Target, ATP synthase F1 subunit gamma from the Microgenomates group: MQTMGQIRQTLEDSQSMKMVAQAYTEIAAMKLQKIRSGIEKNRSFFQEVLAVYRVVKVAALKANIAEASKTKDTLSILLTSNKRFYGDLENRLIEFFIENTSKFPTDRVIVGTTAKEYLGSTNFSLPYQVFIPKDDLPPMEEMVQIARILTDYQQILVYYPRMQSVLVQHPHVVDLLQHPPESFLESSGHTFNYIFEPEIQMMMSFFNGQVTLLLLEQTFLESELARTAARLISMDKAQVNAGEIIQDQKRFLARAKRSIDNTKLLDTFAGSLIWRKEQNG

Starting design, a minibinder of 64 residues: SKKNLTPDEKLQEELIEKLKKKDDGDDDDDDNFEIRMLVAQLLKSDDEDIQDYAMDVADEYWLN

In silico complex, binder last:
């Protein structure tokens, strides 16, 4: 049974938490458009870079120049945030990563404090590296640092949240370096007017690095989009739940006030009956 | 200290001071309400550094 003080404390807690949730909802709504614009710009630039990379790869094949060999097999990288209030999205993502990367040989990198704290609190015993970026959308210098970890691997599997719609977000995995089949790299680059010979290997290394970096940046942007949508949903639900608690506590407060008033009336009435008895007796 | 603080910077300084008192063991239930109201206001700040600070406070003090 709640006291009047407990009811008032719950009311104040719920009211203030509703205001925090409302502020988060307003921010998330504004951020979605900004993030979508960044995703479209990155996609557009990536297509331009990829078109040049395909030409360089065809020239390298024609010149019998092999790409530098990668010394490591598979890396699995998990993208989580340093922030909260995304509902269960990041926990589902981390569980998906644990389950999938336990099934085959892979090196592991986890990004973000959420994954670090989750794995540190569990019995997960497989080795992994930790990277904690300054922001959930890392600045370019941190992106380059992460990309350097990736460069020695033949396969890079990125685990990140993906927005299916504003209302639905799911754990997702992609093979970061998936490219079109070599059969699409056709004769348009056969002319020796494109004299790549002295620098073809340097160009291949440069564009492979740029492709990797742009693909990585895309997964971070899509992660932030999915998380922002999840926060919008989670904070909207928090506002509704707080509103229900507020209404319930207001009813309890009104009942408690009426109960006190009735007790005071009975005490007054009992004192009045004693007075009447003294007057009549 | 600074005479030219913006309104949001003044509110941020107030929040910092209230959190120091809370960490020192001067825990008052009214302080939590005031802290949350400051956080809600600073979350709406146009200053991204102040907004990030408010998010960090929310993470630390009002976990899921």
């Amino acid at each position: 049974m709640q006291t009047m003080g407990q009811i008032r404390q719950t009311l104040e807690d719920s009211q203030s938490m509703k205001m925090v949730a409302q502020a988060y909802t307003e921010i998330a709504a504004m951020k979605l458009q900004k993030i979508r614009s960044g995703i479209e710009k990155n996609r557009s630039f990536f297509q331009e870079v990829l078109a040049v990379y395909r030409v360089v790869k065809v020239a390298a094949l024609k010149a019998n120049i092999a790409e530098a060999s990668k010394t490591k097999d598979t890396l699995s990288i998990l993208l989580t945030s340093n922030k909260r209030f995304y509902g269960d999205l990041e926990n589902r993502l981390i569980e998906f990563f644990i389950e999938n990367t336990s099934k085959f040989p892979t090196d592991r990198v986890i990004v973000g404090t959420t994954a670090k704290e989750y794995l540190g609190s569990t019995n997960f015993s497989l080795p992994y590296q930790v990277f904690i970026p300054k922001d959930d959308l890392p600045p370019m210098e941190e992106m380059v640092q992460i990309a350097r970890i990736l460069t020695d691997y033949q396969q890079i599997l990125v685990y990140y949240p993906r927005m299916q719609s504003v209302l639905v977000q799911h754990p997702h995995v992609v093979d970061l370096l998936q490219h079109p089949p070599e059969s699409f790299l056709e004769s348009s680059g056969h002319t020796f007017n494109y004299i790549f010979e002295p620098e073809i290997q340097m160009m291949m290394s440069f564009f492979n690095g740029q492709v990797t970096l742009l693909l990585l940046e895309q997964t971070f942007l899509e992660s932030e989009l999915a998380r922002t949508a999840a926060r919008l949903i989670s904070m909207d639900k928090a506002q509704v739940n707080a509103g229900e608690i507020i209404q319930d506590q207001k009813r309890f407060l009104a009942r408690a006030k009426r109960s006190i008033d009735n007790t005071k009336l009975l005490d007054t009435f009992a004192g009045s009956l004693i007075w009447r008895k003294e007057q009549n007796g | 200290s600074k005479k030219n603080l913006t309104p949001d910077e003044k509110l941020q300084e107030e929040l910092i001071e209230k959190l120091k008192k809370k960490d020192d063991g001067d825990d008052d239930d009214d302080d939590n309400f005031e802290i949350r109201m400051l956080v809600a206001q600073l979350l709406k700040s146009d200053d991204e550094d102040i907004q990030d600070y408010a998010m960090d406070v929310a993470d630390e003090y009002w976990l899921n």

The site lay along a helical stretch of the target, running from the polar E12, D13 and S16 through the largely hydrophobic M17, M19, V20, A23, Y24 and I27, and extended to a loop bearing K83 and F85. The binder faced it with its second and third helices. All structures were computed models, and all binding outcomes were predictions drawn from them rather than measurements. Each candidate was built from, and compared with, the best design so far, termed the template.

The first candidate carried Q51->L/A58->Q in binder helix 3, where Q51 had rested against target I27 and A58 against target Y24 and F85. The model suggested that the pair severely hindered recognition of the target, and the template was kept. No reliable bound arrangement emerged. A longer, polar glutamine may have been hard to accommodate beside two aromatic rings, but its effect could not be separated from that of Q51->L.

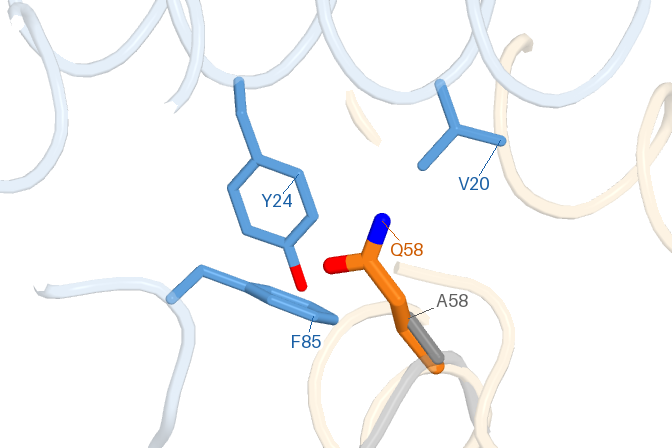
A58->Q beside target V20, Y24 and F85, with the old side chain in gray, the new one in orange and target residues in blue. These views use one predicted model apiece and draw its polar contacts as dashes; the text goes by what most predictions agree on, which may be fewer bonds.

L43->F altered a helix 2 leucine that lay against target A23, Y24 and I27. Engineered into the template, the change loosened predicted binding and was dropped. The binder could not be placed with confidence, possibly because the rigid ring was too bulky for the space the leucine had occupied.

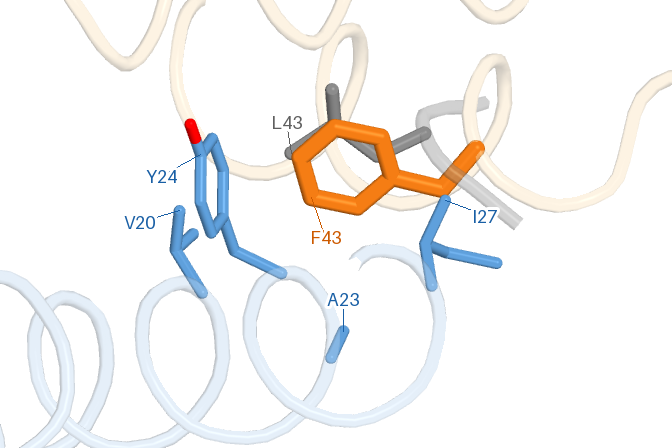
L43->F with target V20, A23, Y24 and I27.

N64->K replaced the binder's C-terminal residue, which had only grazed target F85. With this change, the modeled hold on the target was essentially unchanged, and the template stood. The lysine found no lasting partner, suggesting that this loop position contributed little.

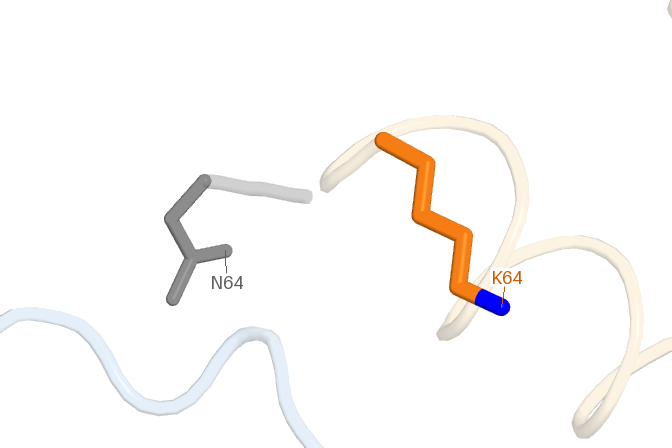
N64->K, with no target residue near enough to be drawn.

A40->S/A58->L replaced two alanines, A40 facing target M19 and V20 from helix 2, and A58 facing target Y24 and F85. The model indicated little effect on recognition, and neither change was retained. S40 touched only target V20, L58 reached target V20 and M235, and binder L43 lost contact with target Y24. A larger hydrophobic residue could evidently fit at position 58, though its new packing may have been offset by the losses.

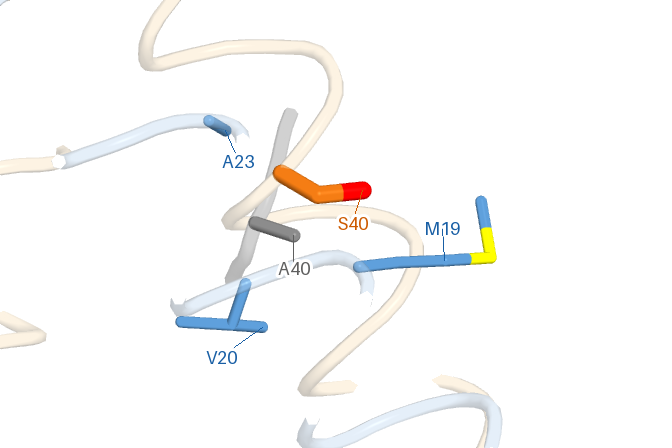
A40->S with target M19, V20 and A23.

M55->R changed a helix 3 methionine that had contacted target Y24, I27 and K83. In the template, it greatly loosened predicted binding and was discarded. The model gave no dependable complex to inspect. Plausibly, arginine brought a positive charge onto a hydrophobic surface and close to the like charge of target K83.

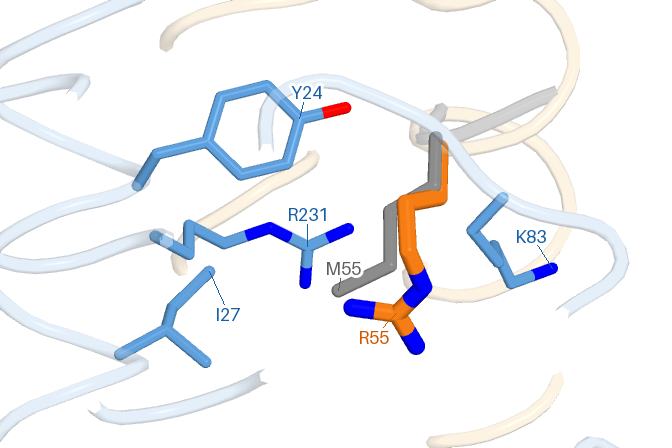
M55->R with target Y24, I27, K83 and R231.

R36->V replaced a helix 2 arginine that formed a salt bridge with target D13, hydrogen-bonded to S16 and lay along S16 and M17. With valine there, the computed hold loosened sharply, so R36 stayed. No well-defined binding mode was found. A short, nonpolar side chain could supply neither polar interaction, which probably accounted for the loss.

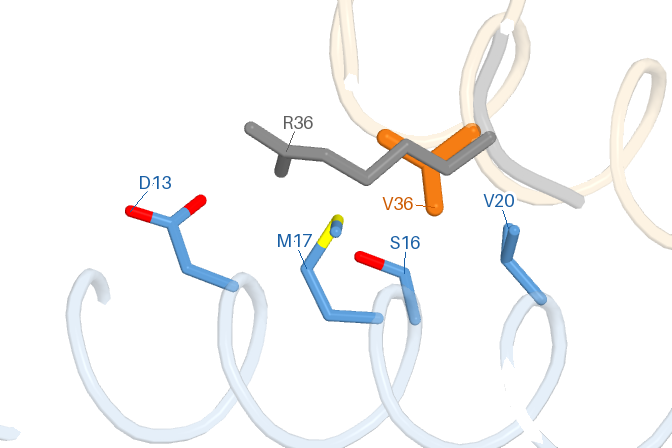
R36->V with target D13, S16, M17 and V20.

A40->V enlarged the alanine that sat against target M19 and V20. The model suggested that this change enhanced recognition, and the candidate became the template. V40 kept the same partners and presumably filled the hydrophobic space over them more fully. Elsewhere, binder D52 and D56 gained salt bridges to target K31 and R231, respectively, and binder M55 reached target A28, while binder K44 lost its packing with target A23 and its salt bridge to E26. These distant differences suggested that the binder had settled into a somewhat different position.

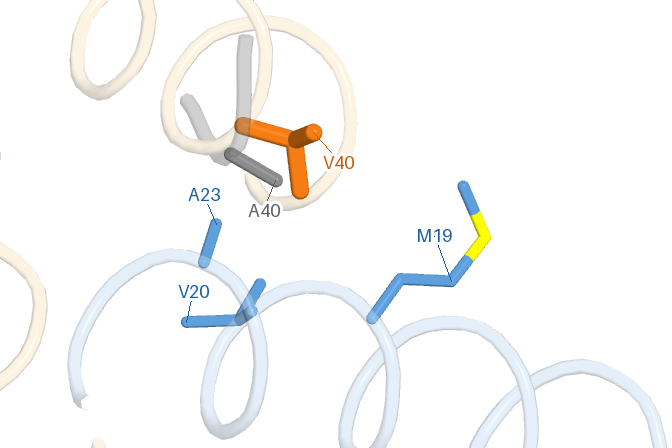
A40->V with target M19, V20 and A23.

D59->F/W62->I changed the end of helix 3. In the new template, D59 had hydrogen-bonded to target Y24, touched Y24 and F85, and formed a salt bridge with R231, while W62 had covered target M17 and V20. Introduced together, the changes tightened predicted binding, and both were carried forward. F59 nestled among target Y24, F85, Y86, R231, S234 and M235, and I62 retained target V20. Binder E60 gained a backbone hydrogen bond to target Y86, although binder A58 and L63 drew away from target Y24 and S234, respectively. Burying a ring in this partly aromatic patch likely outweighed the lost polar bonds, but neither change was tested alone.

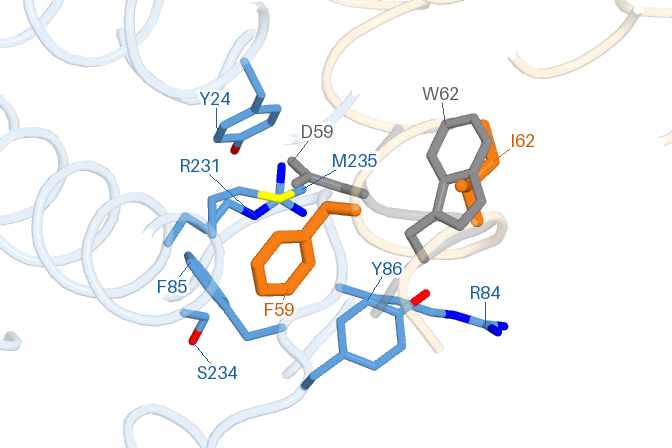
D59->F/W62->I with target Y24, F85, Y86, R231, S234 and M235.

L43->I/A58->V came next. L43 had contacted target A23 and Y24, whereas A58 only brushed target V20, Y24 and M235. With the two changes, the modeled hold tightened, and this candidate became the template. I43 added target I27, and V58 packed against all three residues that alanine had scarcely reached. Binder R36 gained a hydrogen bond to the backbone of target D13, and binder I62 and N64 met target M17 and F85, respectively, while contacts with target R84 and Y86 were lost. The two beta-branched side chains appeared to fit the target helix more closely, though their separate shares remained unknown.

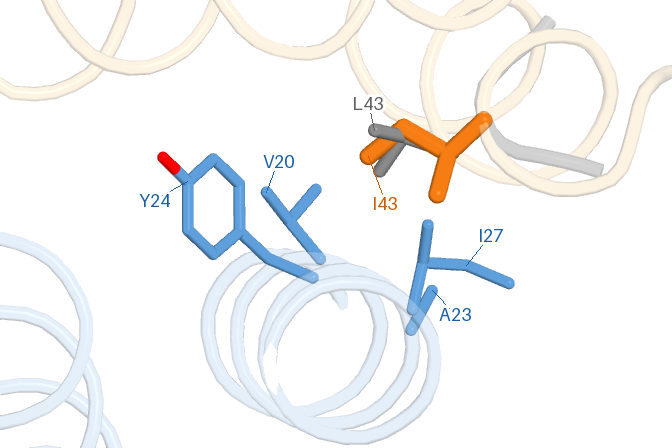
L43->I with target V20, A23, Y24 and I27.

V58->I/E60->L altered the valine on target V20, Y24 and M235 and a glutamate that leaned on target F85. According to the model, the pair hindered recognition, and it was not adopted. I58 kept the same partners, L60 only skimmed target R84, and binder F59 lost target S234. The extra carbon at position 58 may have nudged the neighboring ring, or the loss of the glutamate's contact may have mattered.

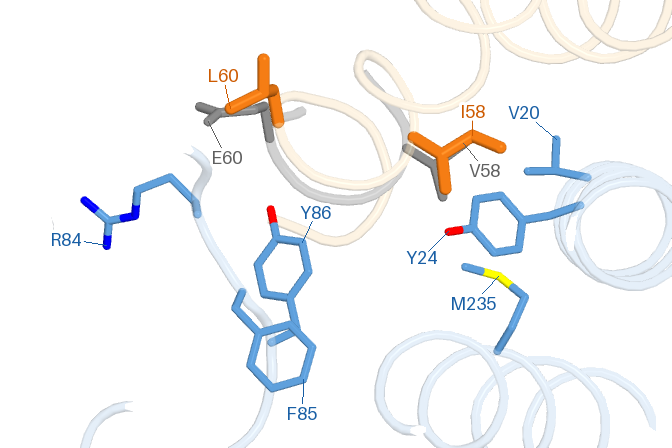
V58->I/E60->L with target V20, Y24, R84, F85 and M235.

K44->Y/M55->F introduced two aromatic residues. K44 had been in marginal contact with target A23 and E26, while M55 had stretched across target Y24, I27, A28 and K31. Built into the template, the pair loosened predicted binding and was set aside. Y44 packed against target A23, E26 and I27 and hydrogen-bonded to E26, but F55 retained only target Y24 and I27. Binder V58 and F59 also lost target Y24 and S234, respectively. The tyrosine's new contacts apparently did not compensate for poorer seating of helix 3, where flexible methionine may have followed the surface better than a ring.

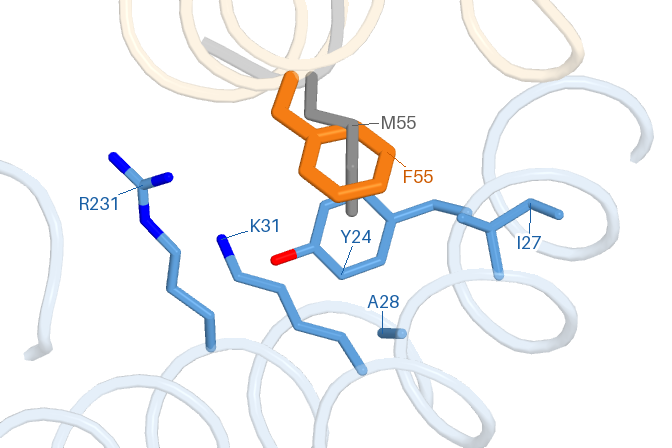
M55->F with target Y24, I27, A28, K31 and R231.

R36->Q/E60->T replaced the arginine that bonded to target D13 and S16 and lay over M17 and V20, along with the glutamate beside target F85. With these changes, the computed hold loosened, and the template was retained. Q36 preserved the hydrogen bond to target S16 and the packing with S16 and V20, but lost D13 and M17, and T60 scarcely reached target F85. Together with R36->V, this pointed to a need for arginine's length and charge, although E60->T may have contributed.

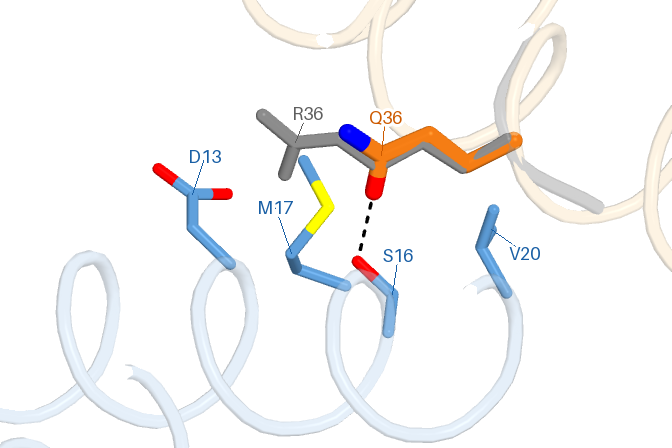
R36->Q with target D13, S16, M17 and V20.

V40->A/I43->L restored two starting residues, where V40 had contacted target M19 and V20, and I43 target A23, Y24 and I27. The model suggested that the reversion hindered recognition, so V40 and I43 remained. A40 kept the same partners, but L43 lacked target I27. Binder R36 lost its hydrogen bond to the target D13 backbone, and binder M37 parted from target S16. Helix 2 seemed to sit less snugly, consistent with the earlier result for A40->V alone.

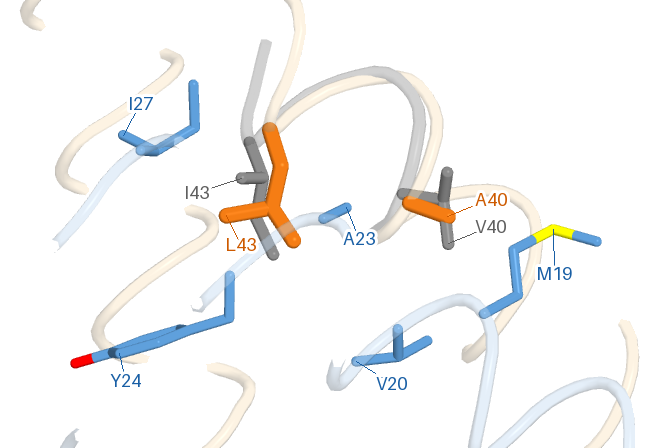
V40->A/I43->L with target M19, V20, A23, Y24 and I27.

D56->S/F59->E changed an aspartate that formed salt bridges with target K83 and R231, and the ring lying among target Y24, F85, R231, S234 and M235. Placed in the template, the changes loosened predicted binding and were rejected. S56 made no persistent contact. E59 took over both salt bridges and hydrogen-bonded to target Y24, but did not pack against F85, S234 or M235, and binder N64 also lost target F85. Relocating the negative charge apparently could not replace the ring's broad packing.

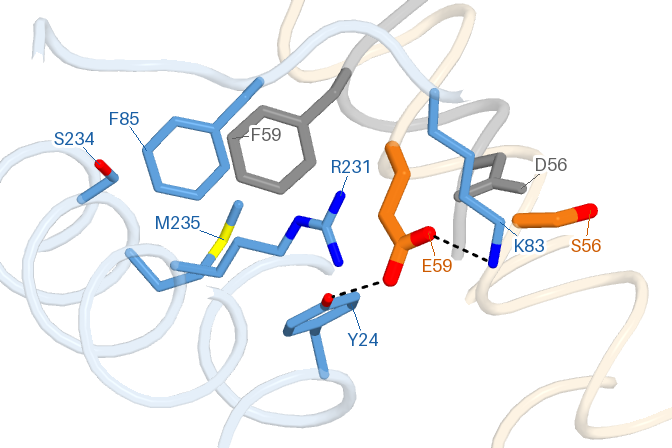
D56->S/F59->E with target Y24, K83, F85, R231, S234 and M235.

F59->D/E60->V returned that same ring to the starting aspartate and replaced the glutamate against target F85. With this pair, the modeled hold loosened, and the template was kept. D59 recovered its hydrogen bond to target Y24 and its salt bridge with R231 but lacked F85, S234 and M235, while V60 had no stable partner. Binder D56 lost its own bridge to target R231, and binder L63 lost target M17. The two aspartates may have competed for one arginine while leaving hydrophobic surface uncovered, though a cost from E60->V could not be excluded.

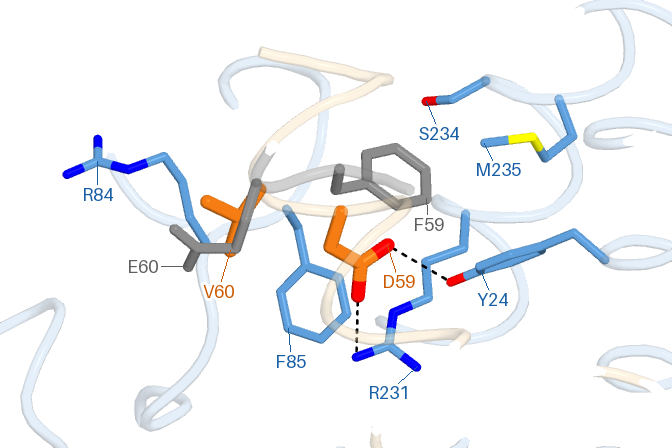
F59->D/E60->V with target Y24, R84, F85, R231, S234 and M235.

The best design overall carried A40->V/L43->I/A58->V/D59->F/W62->I. It was predicted to bind far better than the starting design, and its interface was modeled with confidence.

Final design: SKKNLTPDEKLQEELIEKLKKKDDGDDDDDDNFEIRMLVVQLIKSDDEDIQDYAMDVVFEYILN

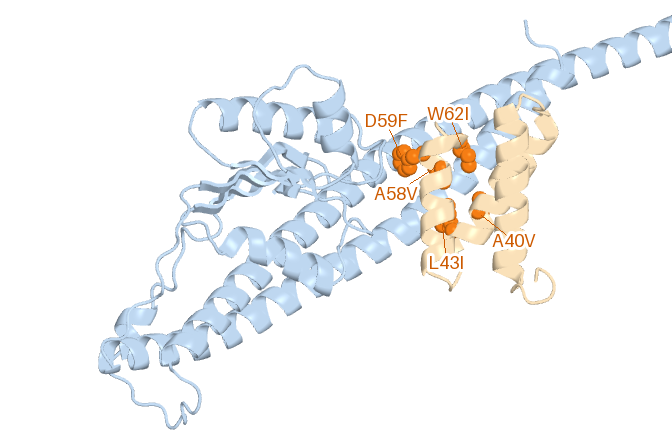
The whole final complex, with the target in pale blue, the binder in pale orange and side chains that differ from the start as orange spheres.

Overall, the predictions favored a closely fitted hydrophobic center flanked by complementary charges. Compact, branched side chains at binder positions 40, 43 and 58 (valine, isoleucine and valine) covered the target helix from M19 to I27, with flexible M55 alongside. An aromatic F59, introduced with the smaller I62, occupied the patch around target Y24, F85 and M235. Among the adopted changes, only A40->V was shown to help by itself. At the edges, the favored design paired the long, positive R36 with target D13, and the acidic E48, D52 and D56 with target K34, K31 and K83/R231, respectively. The predictions argued against shorter, neutral residues at binder position 36, phenylalanine at 43 and arginine at 55. On the weaker evidence of paired changes, they also disfavored a ring at 55, glutamine at 58, an acid at 59 and replacement of E60.